Q: What chemical problem does this site on Aliivibrio flavodoxin pose?

A: It mixes nonpolar side chains with many acidic ones, some arginines and exposed loop backbone. A binder must cover the greasy parts while giving the polar groups partners in place of water. All structures and binding effects here are predictions from modelled interfaces, not measurements.

Q: The target sequence is: MINNEAFYKNKMDWLSSQVDVEFPTPESIKGRDVYLSQSLTEQLTFTPDAGLISDTVTVLQVTEHRLTIRWAMTVASQWENTYDDVLEFLTQVDVSDEYQLFVALDGMKPVAACISQIIDGTMYVSDVVVNGDSINENGFISAVMEQQSSLSGSKFTSCVKL

The starting minibinder, our first parent sequence, is: DPGEIPFFRFIIILEYADSRSLRELYRRLRSLELNEEQRREIASIFDGLLEAAERGDEEEMRRLADEFREFVERASR

Predicted starting complex, target first:
């Protein structure tokens, strides 16, 4: 049986732990508190249909720190008043084998981001942010599903979006 | 605020160096209570890093990142 509560709890615990370090900055602690104050959103099954990805857009797994920064900027853009604190928090995230972060770049500009995890053959996505007109949510999540399929050797035709 | 190191300047530095090591150094730096001379010294290092980044001088960036590391080690004693 798929446990959607495990994805959410594990994600929040993992992200929260990224500032359990020596000398965390006050801004990163505030950013964590802001991020953790989010209400759990309704879970939706996502099945891809026609989406938009401009030819200038590349969807990348976050595998190094420069991509982490661009991913963090995109996710943090959901918070206008506390953007700086949330940004400082999210830039503390290390690359993980268990969580796959994705960012879409239009040239050097980040235009979409999400967090993803595969649990017991089910693909989950959360923190989906799309900025601008060169890509839409259907296009972004479809590209992420394609990359997760390639990385895992399993074909994903749907996912759970939180 | 004098002596405050804006996070956006630190982001520029992270793009040109080993990010894990520099994140740890940044957190350590933020935890320190620096005197006026130390504040001027670190501000000069960050200004140099920004200038080197703007002209793509990777060798100077590496040298200044080493100066940053050495500064934090000295100020931590």

What does Y16W/R30S do to this binder?

A: It is far less likely to bind, by the model. In the parent sequence, Y16 only grazes target R66, while R30 lies against target T25 and forms salt bridges with target E27 and E88. Serine cannot replace those charge pairs, a plausible cost, but the variant has no reliable placement to inspect.

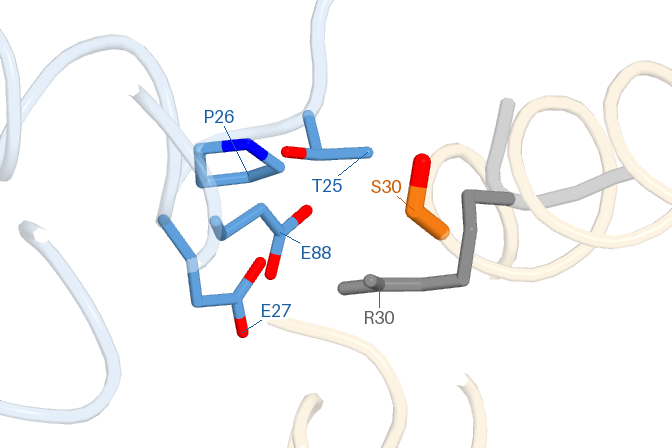
R30S beside target T25, E27 and E88, with the old side chain gray, the new one orange and target residues blue. Dashes in these pictures mark polar contacts in a single prediction; the text goes by what most predictions agree on, which may be fewer bonds.

Q: What about R23L/Y26S?

A: That variant underperforms badly in silico. Binder R23 touches target H65, hydrogen-bonds to the backbone of target T91 and Q92, and pairs with target D94. Binder Y26 rests on target T25. The new interface is uncertain, and either mutation could be responsible.

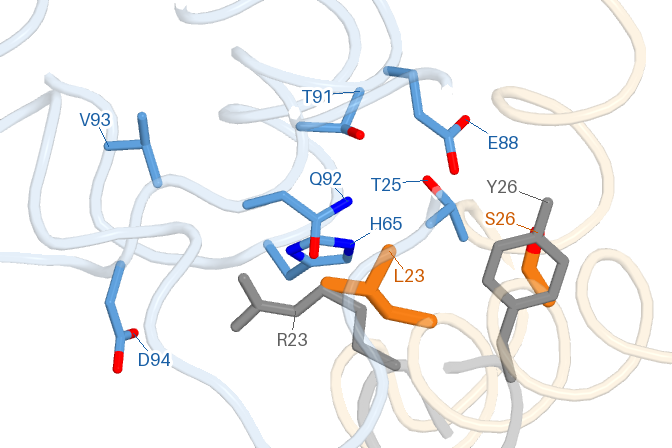
R23L/Y26S with target T25, H65, T91, Q92 and D94.

Q: And E15Y/R28E?

A: It is expected to hurt. E15, on the binder's first helix, contacts target R66 and pairs with target R70; R28, on the second, leans on target F23. Removing one charge and reversing the other might disturb both patches, though no dependable pose shows how.

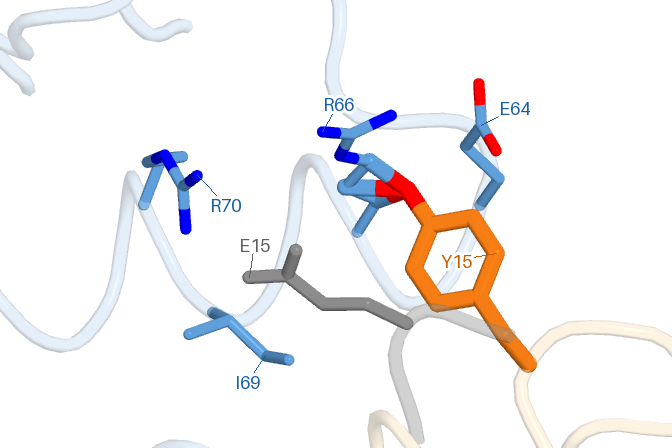
E15Y near target R66, I69 and R70.

Q: How does F7S/R27F fare?

A: By the model, binding becomes much less likely. Binder F7 sits against target L87, E88 and T91. Binder R27 lies along target V21 and F23, hydrogen-bonding to target Q92 and the E22 backbone. The variant's placement is unresolved, but serine gives up bulk and a phenyl ring cannot donate those bonds.

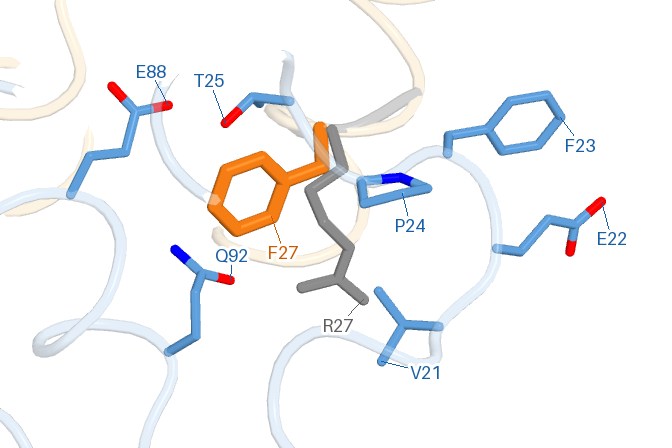
R27F, overlaid on the parent pose, with target V21, E22, F23 and Q92.

Q: What happens with S19H/R27Y?

A: This pair is expected to hurt severely. S19, in the binder's connecting loop, hydrogen-bonds to target H65. Histidine may crowd that spot, and tyrosine probably cannot reproduce binder R27's bonding, although the new contacts cannot be trusted.

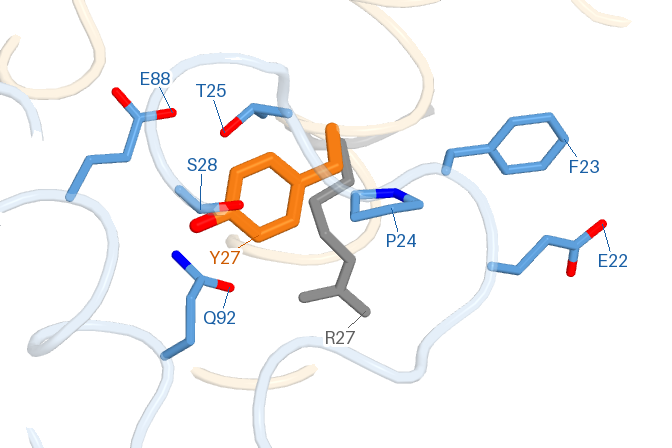
R27Y, overlaid on the parent pose, near target E22, F23 and Q92.

Q: And R27K/R30V?

A: It falls far below the parent sequence in silico, with no settled pose. Lysine keeps the charge at 27 but lacks arginine's flat array of hydrogen-bond donors, while valine cannot pair with target E27 or E88. Their separate costs are unknown.

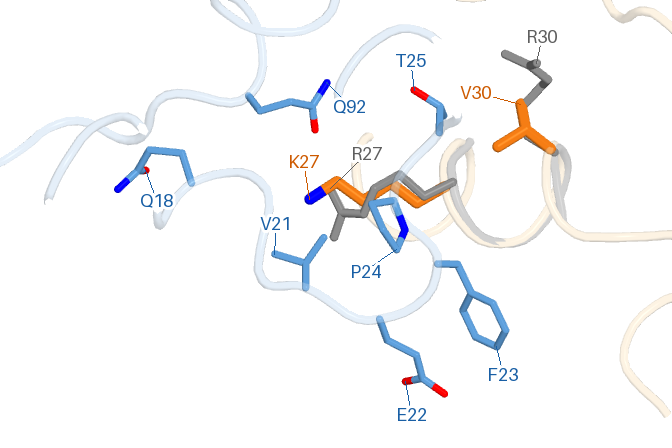
R27K/R30V, overlaid on the parent pose, with target E22, F23, T25 and Q92.

Q: What does F8R do?

A: It is expected to help, and joins the parent sequence. F8, on the binder's first helix, has no lasting target contact, whereas arginine lies against target D84 and forms a salt bridge. That apparently outweighs the loss of binder R30's bridge to target E88.

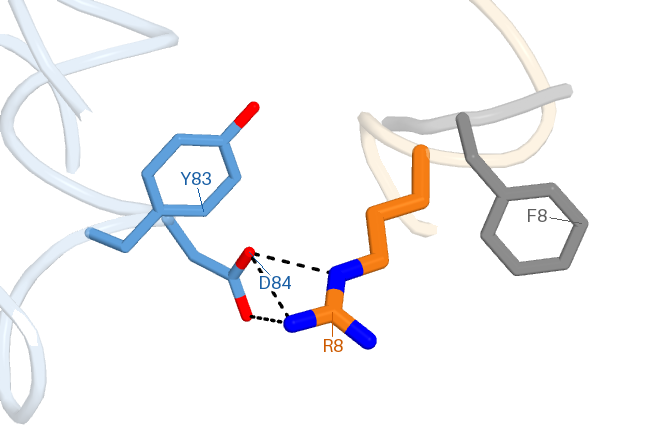
F8R beside target Y83 and D84.

Q: How about I11L/Y16A?

A: This variant outperforms in silico, so both mutations carry forward. Binder I11 contacts target I69 and L87; leucine, branching farther from the backbone, also reaches target T91. Alanine at 16 skims target R66 as tyrosine does, and binder R8 gains contact with target Y83. Closer nonpolar fit is a reasonable explanation, but neither mutation is isolated.

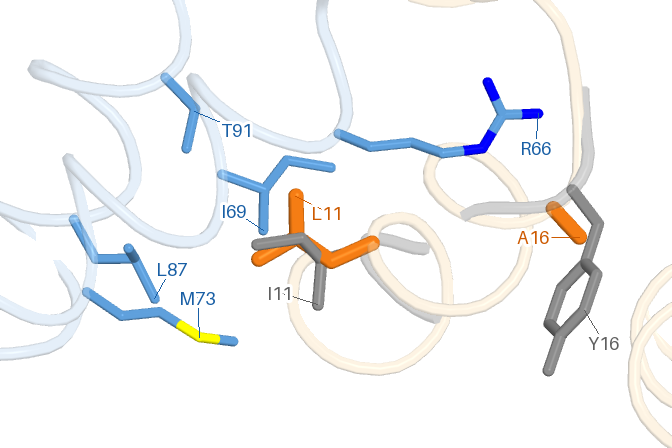
I11L/Y16A with target R66, I69, L87 and T91.

Q: And L14M/D18N?

A: It is more likely to bind, by the model, and becomes the parent sequence. Binder D18 hardly meets the target, but asparagine in this loop hydrogen-bonds to target E64 and the backbone of target H65 and R66. A neutral amide that both donates and accepts may suit this spot better than an acid. Binder M14 keeps contact with target I69 but loses a backbone hydrogen bond to target H65. Binder E15 and A17 also lose backbone bonds, while binder R20 gains a bridge to target D94, so credit is hard to assign.

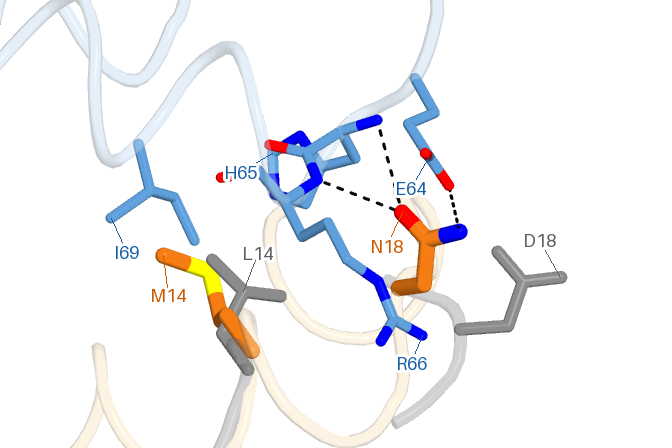
L14M/D18N with target E64, H65, R66 and I69.

Q: What does Y26S do alone?

A: It is expected to hurt greatly, and leaves no convincing pose. Binder Y26 only brushes target T25 and E88 in this parent sequence, so its contacts do not explain so large an effect.

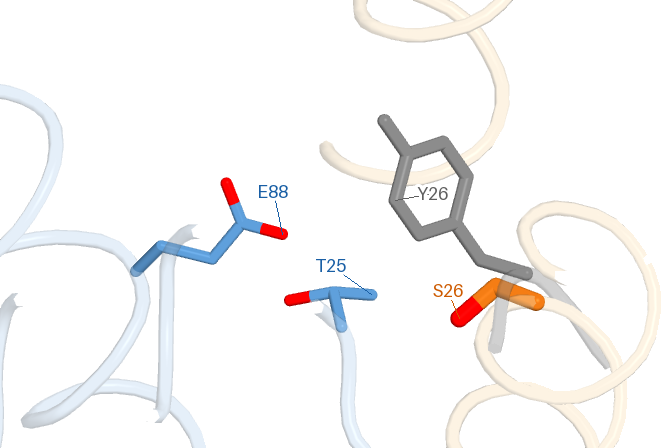
Y26S, overlaid on the parent pose, near target T25 and E88.

Q: What about R9L/N18D?

A: In silico, it underperforms by a wide margin. Binder position 9 makes no consistent target contact either way. Aspartate at 18 loses asparagine's hydrogen bonds and may be repelled by target E64. That makes N18D the likelier cause, although R9L could contribute.

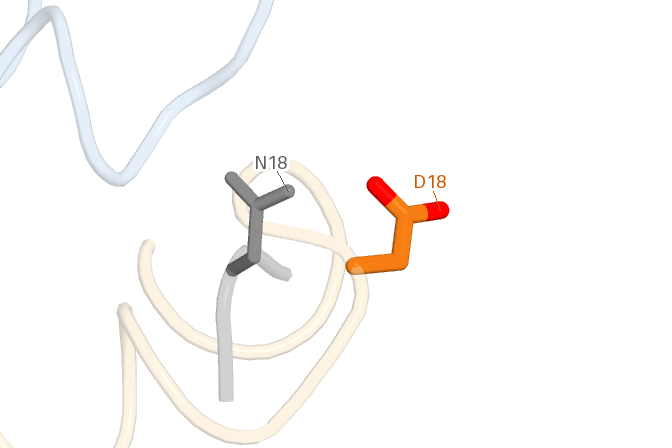
N18D, with the old binder overlaid on the new pose and no target residue near enough to draw.

Q: And L11G?

A: The model makes it far less likely to bind. Binder L11 nestles against target I69, L87 and T91, while glycine scarcely reaches I69. It probably leaves a gap, and may also loosen the helix.

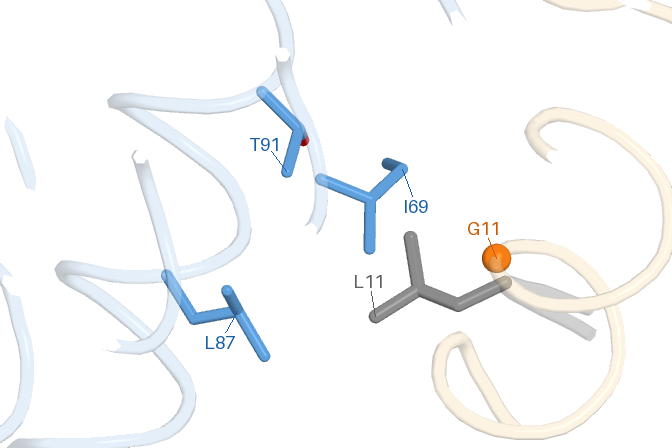
L11G facing target I69, L87 and T91.

Q: How does M14I/S19N compare?

A: It underperforms in silico. Binder position 14 still contacts target I69, and position 19 still only grazes target H65, so the contacts offer no explanation.

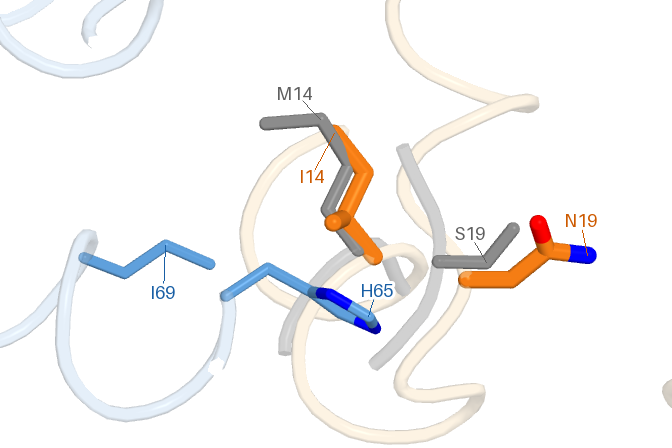
M14I/S19N near target H65 and I69.

Q: What does R23L do alone?

A: It is expected to help, and is kept. Leucine gives up arginine's backbone hydrogen bonds and its bridge to target D94, settling against target T91 and Q92. Binder R20, already paired with D94, now bonds to the backbone of target Q92 and V93, apparently taking over the polar role. This suggests Y26S drives the R23L/Y26S result, though the parent sequences differ.

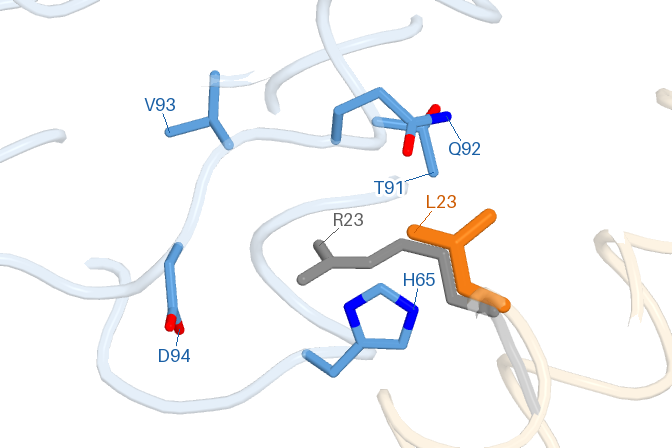
R23L with target T91, Q92, V93 and D94.

Q: And R8E/R20L?

A: That makes binding less likely, by the model. Glutamate at 8 puts a negative charge beside target D84 in place of a salt bridge. Leucine at 20 loses arginine's polar bonds and barely reaches target H65 and D94. Both plausibly cost something.

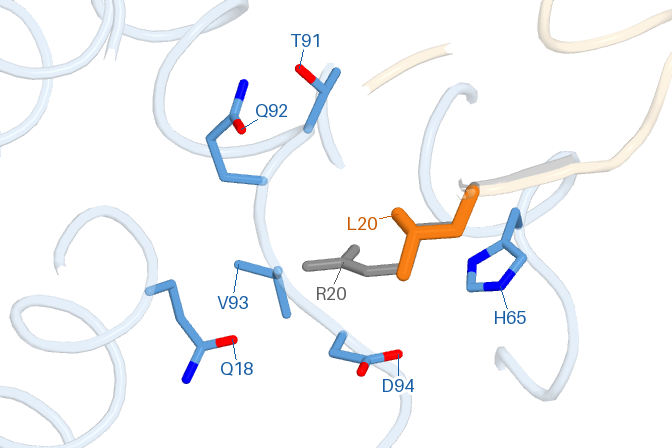
R20L near target H65, Q92, V93 and D94.

Q: What about E15D?

A: It performs about the same in silico, so the parent sequence keeps E15. Aspartate retains the contact with target R66 and the bridge to target R70, adding a backbone hydrogen bond to R66. Either acid seems long enough.

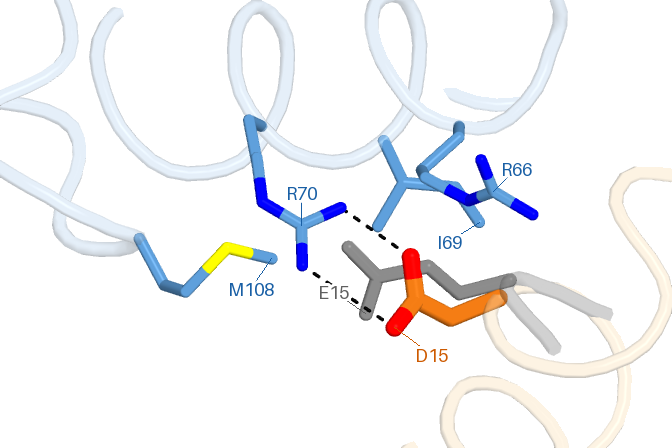
E15D beside target R66, I69 and R70.

Q: Which design ranks best overall?

A: The one carrying F8R/I11L/L14M/Y16A/D18N/R23L, which far outperforms the start in silico and has a confidently predicted interface: DPGEIPFRRFLIIMEAANSRSLLELYRRLRSLELNEEQRREIASIFDGLLEAAERGDEEEMRRLADEFREFVERASR

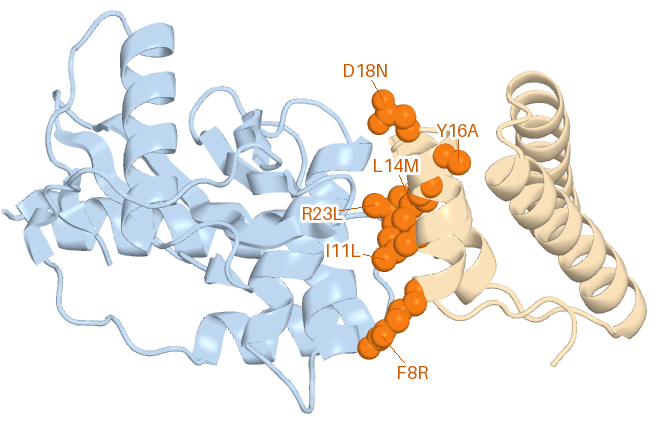
The final complex, with the target pale blue, the binder pale orange and side chains that differ from the start as orange spheres.

Q: What does this target want from a binder?

A: The predictions favor nonpolar side chains at binder positions 7, 11 and 23, covering target I69, L87, T91 and Q92. Around them, they favor complementary charges: binder R8 for target D84, R20 for target D94, R30 for target E27, and an acid at 15 for target R70. Exposed target backbone is met by binder N18, R20 and R27, while binder R27, R28 and S31 cover target F23.

They disfavor glycine at 11 and serine in place of Y26, despite that ring's sparse contacts. Paired mutations also argue, less directly, against replacing binder R27 or placing acids at 8 and 18, near the target's own negative charges.